User: The target is Cytotoxin from Chloroflexota, perhaps only one domain of it, and the binder is a nanobody. Each chain is numbered sequentially from its first residue shown.
Target sequence: MKFRPIQTFWKAYADLPADIKEQARVAFRRFQDGVEHPPFHPLLRIRKMQGHSDIWEGHVNLQYVFTFHIEYDSETGEPTYIFRNIGTHDIYRRP
Starting nanobody, the first incumbent: DVQLQASGGGSVQAGGSLRLSCVASQNIDFMLSVGWYRQVPGSQRERVALIDDGRPTYAGSVEGRFTISRDNAKNSIYLQMNNLKPEDSAVYYCRAKWLNAYWGQGTQVTVSS

Modelled complex:
Amino acid sequence: MKFRPIQTFWKAYADLPADIKEQARVAFRRFQDGVEHPPFHPLLRIRKMQGHSDIWEGHVNLQYVFTFHIEYDSETGEPTYIFRNIGTHDIYRRP
Amino acid sequence: DVQLQASGGGSVQAGGSLRLSCVASQNIDFMLSVGWYRQVPGSQRERVALIDDGRPTYAGSVEGRFTISRDNAKNSIYLQMNNLKPEDSAVYYCRAKWLNAYWGQGTQVTVSS
């Protein structure tokens, strides 16, 4: 399985406060562990976004979230996790 | 994807110093770990220095002589190598890992007696 952040995600991450970046690194480790050893850590609160059939959300903390979608290889079925955006709940307008 | 470009290698006499640089094509601020590895022909690539969650660690053979650092503003990872020995001769590779690992092409370090 693969993980691919898009440019929107990298740019949004770069703009995060320093303490939020540190918390995000913890969340990313939890995410990777949950993919390799299901289920996801409860504090990530992984769920589908309302109004979006293919977009998921996870949590850095109570105020900060990230979004992703999953693409599957047409031949192998191997998932790729595409990280889309990260920030406050404002990113729900552009997930 | 993230691309890494290592540089700063070269030839130096034993006891000398070199500073390796590794520049990333994108922001490395959120990388979970960054590090330097080295390889001689016919051997496995070995870890030399690693920053994991802000904490540097070193292979025993280089501790006290090498210093890893990162500069997120420049998307760069450095390895300061002091008191070099012929045993330090190798191709040095930088590595950055978020969820997947990204590797640089490598830079040759040659230390003469």
């Amino acid at each position: 399985m693969k993980f691919r952040p898009i440019q929107t995600f990298w740019k949004a991450y770069a703009d995060l406060p320093a303490d939020i970046k540190e918390q995000a690194r913890v969340a990313f480790r939890r995410f990777q562990d949950g993919v390799e050893h299901p289920p996801f850590h409860p504090l990530l609160r992984i769920r589908k976004m309302q109004g979006h059939s293919d977009i998921w959300e996870g949590h850095v903390n109570l105020q900060y979230v990230f979004t992703f979608h999953i693409e599957y290889d047409s031949e192998t079925g191997e998932p790729t996790y595409i990280f889309r955006n990260i920030g406050t709940h404002d990113i729900y307008r552009r997930p | 994807d993230v691309q890494l470009q290592a540089s700063g290698g070269g030839s130096v006499q034993a006891g000398g110093s070199l500073r390796l640089s590794c520049v990333a094509s994108q922001n490395i601020d959120f990388m979970l770990s960054v590090g330097w590895y080295r390889q001689v022909p016919g051997s496995q690539r070995e870890r030399v220095a690693l920053i994991d969650d802000g904490r540097p660690t070193y292979a025993g053979s280089v501790e006290g002589r090498f210093t890893i650092s990162r500069d997120n503003a420049k998307n760069s990872i450095y390895l300061q190598m002091n008191n070099l020995k012929p045993e330090d001769s190798a191709v040095y590779y930088c590595r950055a890992k978020w969820l997947n690992a990204y590797w640089g092409q490598g830079t040759q370090v040659t230390v003469s007696s």
Structures and effects alike are computed, with each variant judged on its modelled interface; nothing here is measured. First variant: M31A + W98F, in CDR1 and CDR3. Is predicted binding gained or reduced?

Advisor: Reduced, by the prediction. In the incumbent, the binder's Trp98 lies against the target's Pro5, Phe9, Phe28 and Phe83, a greasy patch, while Met31 only grazes Arg25. The model can't place the variant reliably, so its new contacts can't be read. Both changes shrink a hydrophobic side chain, which may cost buried surface, but the pair doesn't show which matters more. The incumbent stays.

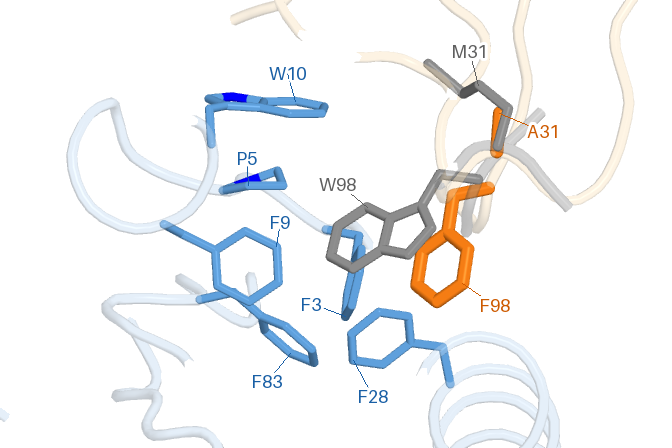
M31A + W98F, with the old side chains gray, the new ones orange and target residues including Phe9, Phe28 and Phe83 blue. Here and below, any dashes link polar atoms that lie close in one sampled model; the text counts only contacts that most of the models share.

User: Next is L99P, beside that tryptophan in CDR3. How is the predicted favourability of binding affected?

Advisor: It is expected to go down. The binder's Leu99 nestles among the target's Phe3, Phe28, Gln32 and Phe83, and its backbone hydrogen-bonds to Gln32. With proline there, the modelled complex loses its reliable placement. Proline is still nonpolar, but it is smaller and more rigid than leucine, so it probably fills this site less well. L99P is dropped.

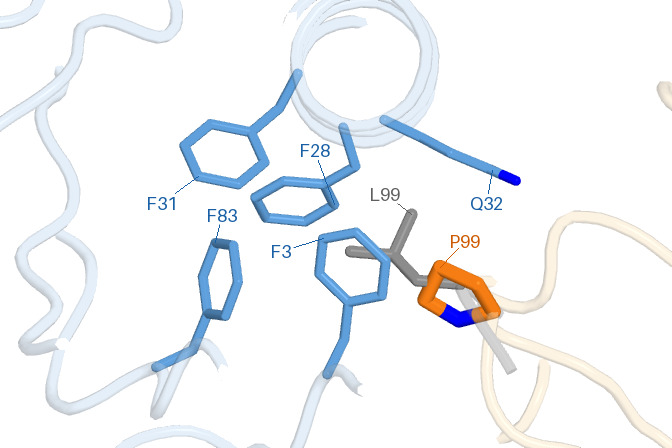
L99P beside the target's Phe3, Phe28, Gln32 and Phe83.

User: Now a triple variant: D29Q + M31N in CDR1, with W98F in CDR3. Does predicted binding survive intact?

Advisor: No, it is predicted to weaken. Asp29 on the binder forms a salt bridge with the target's Lys21, and its backbone hydrogen-bonds to Arg25. Glutamine is similar in character but uncharged, so it can't keep that salt bridge. Met31 has little contact to lose, and Trp98 again gives way to a smaller ring. The variant has no dependable pose, and the three effects can't be separated. The incumbent is unchanged.

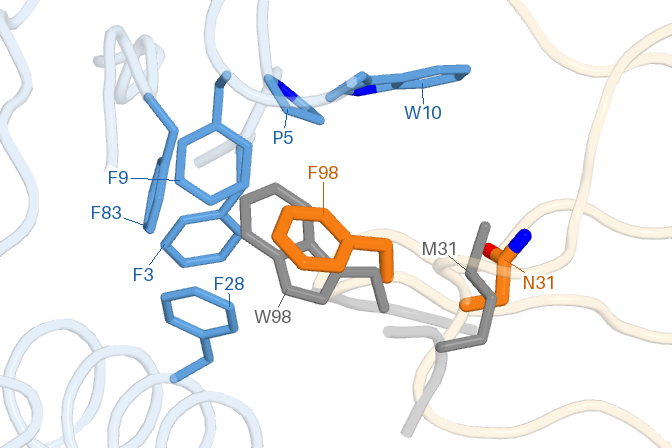
The W98F and M31N changes near the target's Pro5, Phe9, Trp10 and Phe28.

User: Back to position 99 with a gentler change, L99V. How would you characterise its impact on the modelled bound state?

Advisor: The bound state is destabilised, according to the model. Valine is as greasy as leucine but one carbon shorter, and it stands alone here, so the loss belongs to this change. The likely reading is that the site among Phe3, Phe28 and Phe83 needs leucine's reach as well as its oiliness. The model is unsure how the variant sits, so that remains an inference. Leu99 stays.

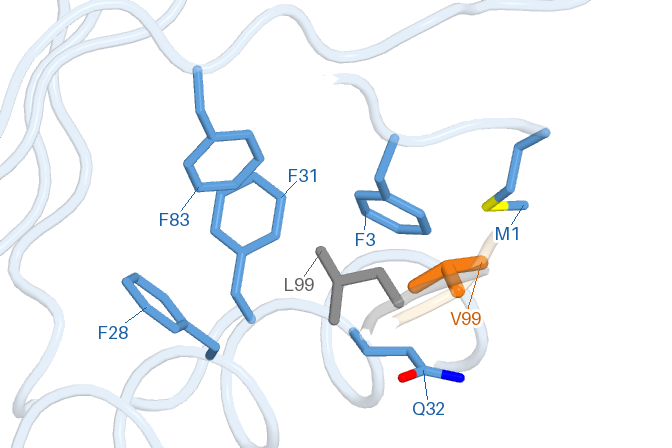
L99V facing the target's Phe3, Phe28, Gln32 and Phe83.

User: Then G54K in CDR2, joined by N100D + Y102W in CDR3. Is predicted binding gained or reduced?

Advisor: Gained, the model suggests. Asn100 touches the target's Phe3 and its side chain hydrogen-bonds to that residue's backbone; Asp100 keeps the hydrogen bond. Tyr102 has only marginal contact with Phe3 and Pro5, whereas Trp102 lies against Trp10, perhaps helped by its larger aromatic surface. Position 54 has no lasting target contact either way. Elsewhere, Gln26 gains a hydrogen bond to Gln7, and Phe30 reaches Phe9. The credit can't be divided, but all three changes carry forward in the new incumbent.

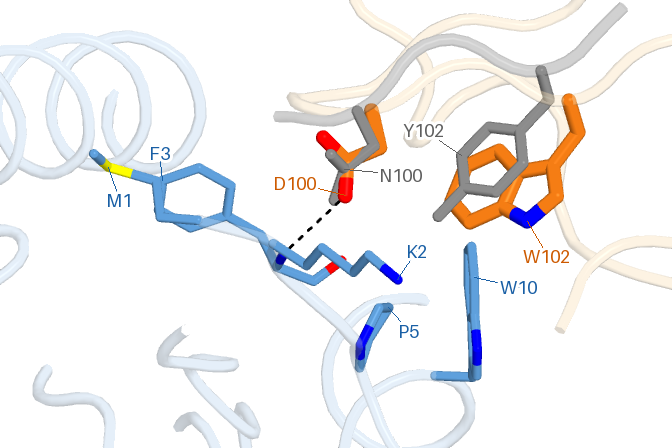
N100D + Y102W near the target's Phe3, Pro5 and Trp10.

User: On that incumbent, W98E + L99I changes two neighbours in CDR3. How is the predicted favourability of binding affected?

Advisor: It goes down sharply in the prediction. Trp98 now covers the target's Phe3, Pro5, Phe28 and Phe83, and Leu99 sits against Phe3, Phe28 and Gln32. Glutamate would put a negative charge into that oily patch, a poor match on polarity alone. Isoleucine is a milder swap, though its share of the loss is unknown. The variant's own pose is unreliable, and the incumbent holds.

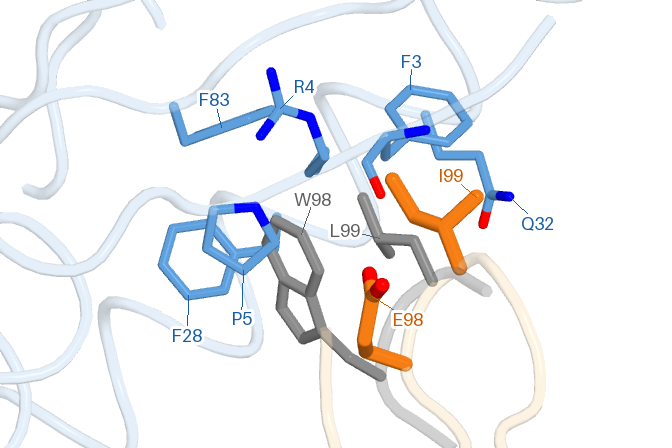
W98E + L99I, laid onto the earlier design's pose, near the target's Phe3, Pro5, Phe28 and Phe83.

User: What about N27W in CDR1 with W98G in CDR3? Does predicted binding survive intact?

Advisor: No, it is predicted to weaken greatly. Asn27 merely brushes the target's Trp10 and Ala14, so there is little there to lose. Trp98 is different: glycine has no side chain with which to cover Phe3, Pro5, Phe28 and Phe83. That is the likelier source of the damage, though a bulky Trp27 could contribute too. No trustworthy pose shows what Trp27 does, and neither change is kept.

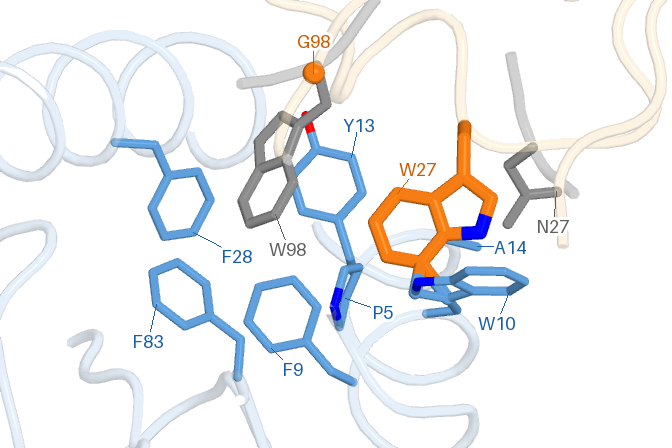
N27W + W98G near the target's Trp10, Ala14, Phe28 and Phe83.

User: Next comes D29I + L32Y in CDR1, with W98F in CDR3. How would you characterise the impact on the modelled bound state?

Advisor: The bound state is strongly destabilised, by the model's estimate. Isoleucine carries no charge, so the salt bridge from Asp29 to the target's Lys21 is no longer possible. Leu32, which lies along Arg25 and Arg29, becomes a larger, more polar tyrosine, and Trp98 becomes a smaller aromatic. The pose can't be trusted, so the contacts don't say how the loss is shared. The incumbent remains.

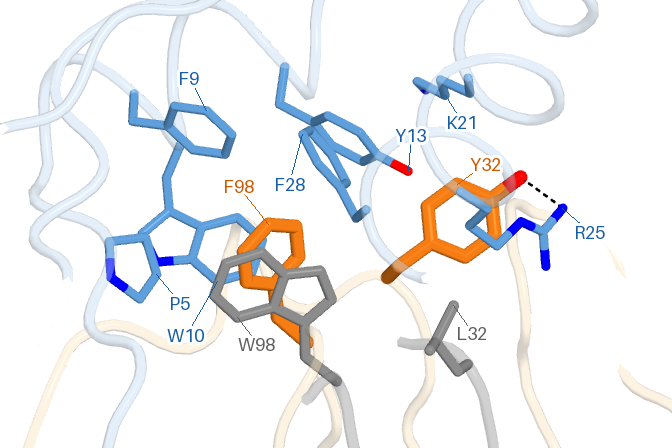
L32Y + W98F near the target's Pro5, Arg25 and Phe28.

User: A single change in CDR2 now: R55K. Is predicted binding gained or reduced?

Advisor: Neither; it is predicted to be essentially unchanged. Arg55 has no stable contact with the target, and Lys55 has none either. The swap also keeps the positive charge, so a flat result is unsurprising. With no gain to justify it, R55K isn't carried forward.

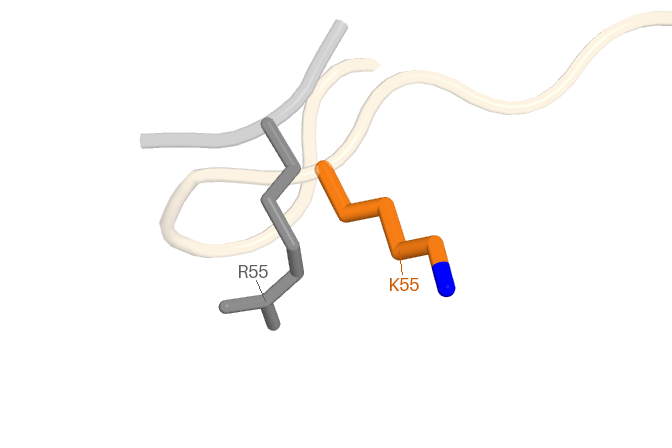
R55K in CDR2, with no target residue close enough to be drawn.

User: Then D29N in CDR1, K54S in CDR2 and L99N in CDR3 together. How is the predicted favourability of binding affected?

Advisor: It is expected to fall a long way. Asn29 is nearly the same size as aspartate but neutral, so the salt bridge to the target's Lys21 can't persist. Asn99 places a polar group where Leu99 had met Phe3 and Phe28. Lys54 had no steady contact to lose. Either of the first two changes could be harmful, but the variant isn't confidently placed and doesn't isolate them. The incumbent stands.

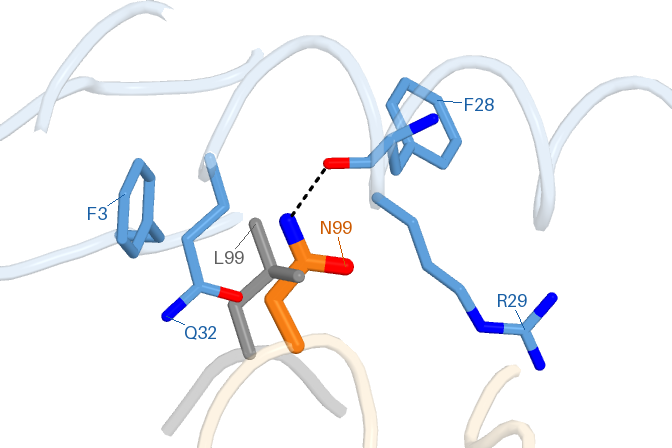
L99N near the target's Phe3, Phe28, Arg29 and Gln32.

User: Staying in CDR3, L99I + D100F. Does predicted binding survive intact?

Advisor: No, it is predicted to weaken. The side chain of Asp100 hydrogen-bonds to the backbone of the target's Phe3, and phenylalanine's side chain can't form such a bond. Isoleucine keeps the greasy character at 99 but changes the shape presented to Phe3, Phe28 and Gln32. The new arrangement is uncertain, and the blame can't be assigned to one change. Leu99 and Asp100 both stay.

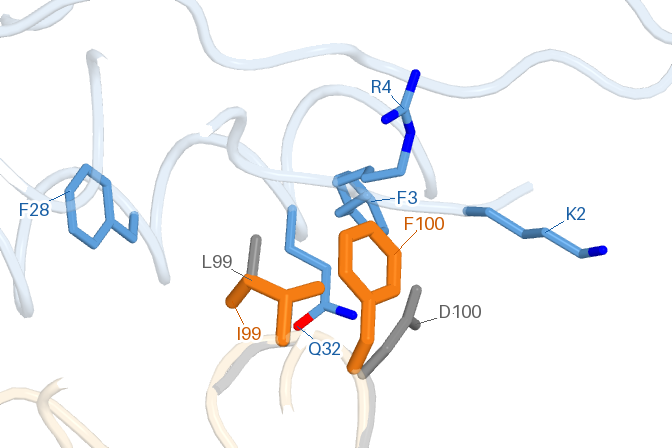
L99I + D100F, laid onto the earlier design's pose, near the target's Lys2, Phe3, Phe28 and Gln32.

User: Now L32F in CDR1 with K54G in CDR2, the latter restoring the starting residue. How would you characterise the impact on the modelled bound state?

Advisor: The bound state is stabilised, in the model's view. Phe32 rests on the target's Arg25 and Arg29, just as Leu32 did, perhaps with more surface from its ring. Position 54 still has no steady contact, and the backbone of Met31 gains a hydrogen bond to Arg25. This makes L32F the more plausible contributor, but the pair doesn't prove it. Both changes enter the new incumbent.

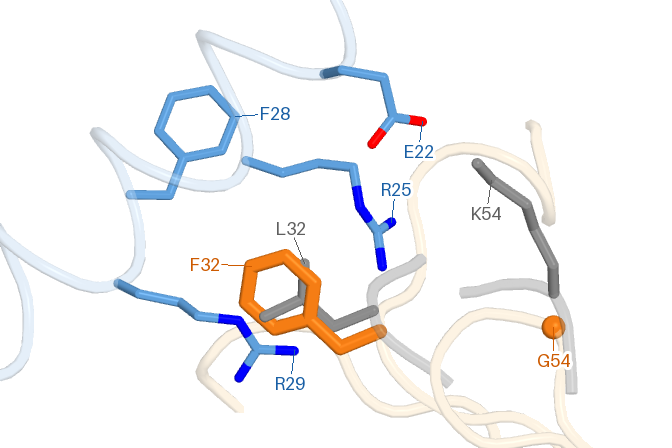
L32F + K54G near the target's Arg25, Phe28 and Arg29.

User: On the updated incumbent, D53Q in CDR2 stands alone. Is predicted binding gained or reduced?

Advisor: Reduced, and heavily, by the prediction. Asp53 forms salt bridges with the target's Arg25 and Arg29. Glutamine is polar but neutral, so both are lost, leaving only faint contact with Glu22 and Arg29. The whole pose shifts, and Trp102 comes away from Pro5. Losing a negative charge opposite two arginines is the probable cause. Asp53 is retained.

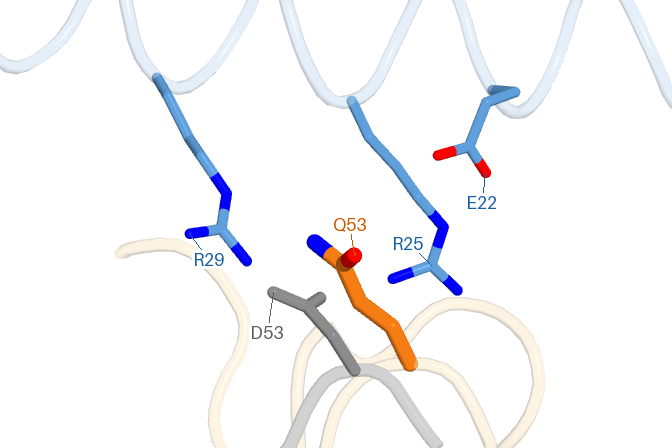
D53Q facing the target's Glu22, Arg25 and Arg29.

User: W98F again, this time by itself. How is the predicted favourability of binding affected?

Advisor: It drops steeply, according to the model. Here the pose is readable: Phe98 still meets the target's Pro5, Phe28 and Phe83 but loses Phe3. Gln26 also loses its hydrogen bond to Gln7. There are apparent compensations, as Asp1 forms a salt bridge with Arg4, Phe32 reaches Phe28 and Leu99 reaches Phe83, yet they don't rescue the prediction. Phenylalanine's smaller aromatic surface probably covers the patch less fully. Trp98 stays.

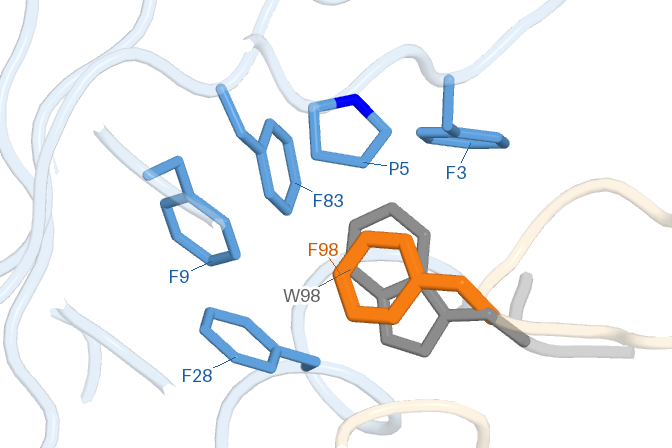
W98F near the target's Phe3, Pro5, Phe28 and Phe83.

User: Next, F32L + W102Y returns both positions to their starting residues. Does predicted binding survive intact?

Advisor: No, a large weakening is predicted. Leu32 still lies on the target's Arg25 and Arg29, so that contact list doesn't explain the loss. Tyr102 leaves Pro5 for Met1. Trp98 gains Phe9, but Val2 loses Trp10, Gln26 loses its bond to Gln7, and Phe30 loses Phe9. The smaller side chains may hold this surface less well, though their effects can't be separated. Phe32 and Trp102 remain.

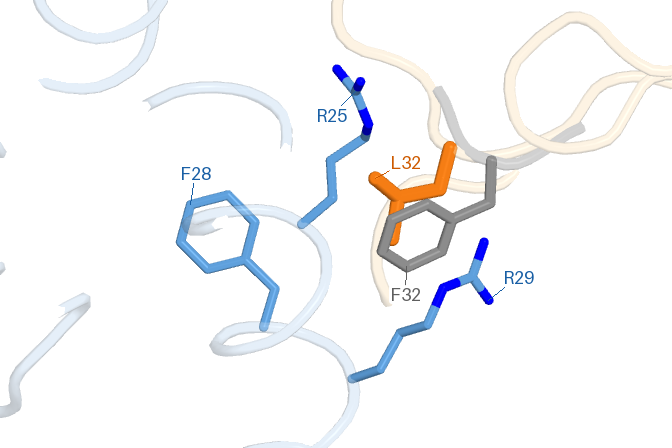
F32L near the target's Arg25, Phe28 and Arg29.

User: And F30M, a single change in CDR1? How would you characterise its impact on the modelled bound state?

Advisor: The bound state is stabilised, the model indicates. Met30 keeps all of Phe30's neighbours on the target: Pro5, Phe9, Trp10, Tyr13 and Phe28. Its backbone also gains a hydrogen bond to Arg25, while Phe32 newly reaches Phe28. Methionine is flexible and hydrophobic, which plausibly lets it suit this mixed greasy surface without an aromatic ring. F30M is carried forward.

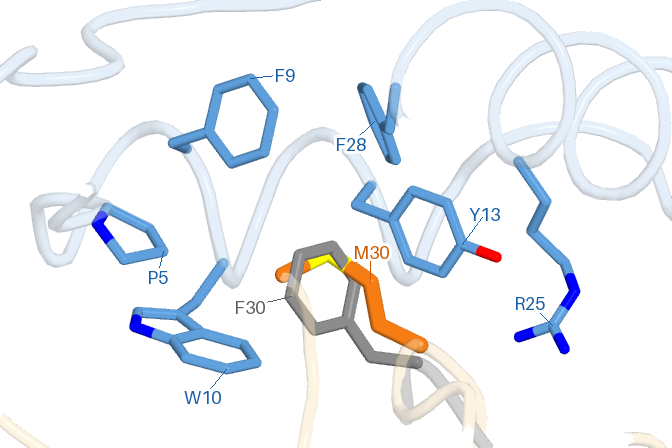
F30M near the target's Pro5, Phe9, Trp10, Tyr13 and Phe28.

User: That was the last variant. Which design is the overall best?

Advisor: The one carrying F30M. Against the start it has four changes, F30M, L32F, N100D and Y102W, since position 54 is glycine again. It is predicted to bind far better than the start, with a confidently modelled interface, though whether it really binds is unknown.
Final nanobody: DVQLQASGGGSVQAGGSLRLSCVASQNIDMMFSVGWYRQVPGSQRERVALIDDGRPTYAGSVEGRFTISRDNAKNSIYLQMNNLKPEDSAVYYCRAKWLDAWWGQGTQVTVSS

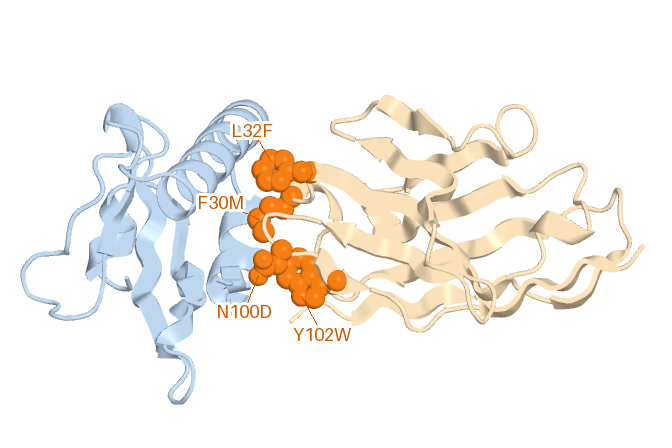
The whole final complex, with the target pale blue, the binder pale orange and the side chains that differ from the start shown as orange spheres.

User: So what does this target want from a binder?

Advisor: The predictions favor a large, greasy CDR3 contact flanked by negative charges. Trp98 is central, covering Phe3, Pro5, Phe28 and Phe83. Phenylalanine alone costs a lot there, and glutamate and glycine appear only in variants that fare far worse. Leu99 should stay too: valine and proline each weaken the prediction alone, while isoleucine and asparagine fail in combinations.

Opposite the target's basic residues, keep acids. Asp53 pairs with Arg25 and Arg29, and neutral glutamine is very costly. Asp29 pairs with Lys21; every neutral replacement tried there does worse, but always alongside other changes.

At position 30, a hydrophobic side chain suits the surface around Phe9 and Trp10, with methionine favored over phenylalanine. Phe32, Asp100 and Trp102 belong to the best design, but their individual shares are unproven. Positions 54 and 55 make no steady contact; R55K changes almost nothing, so they look like poor places to seek large gains. Above all, avoid trimming Trp98 or Leu99, putting polar groups in their place, or neutralising Asp53.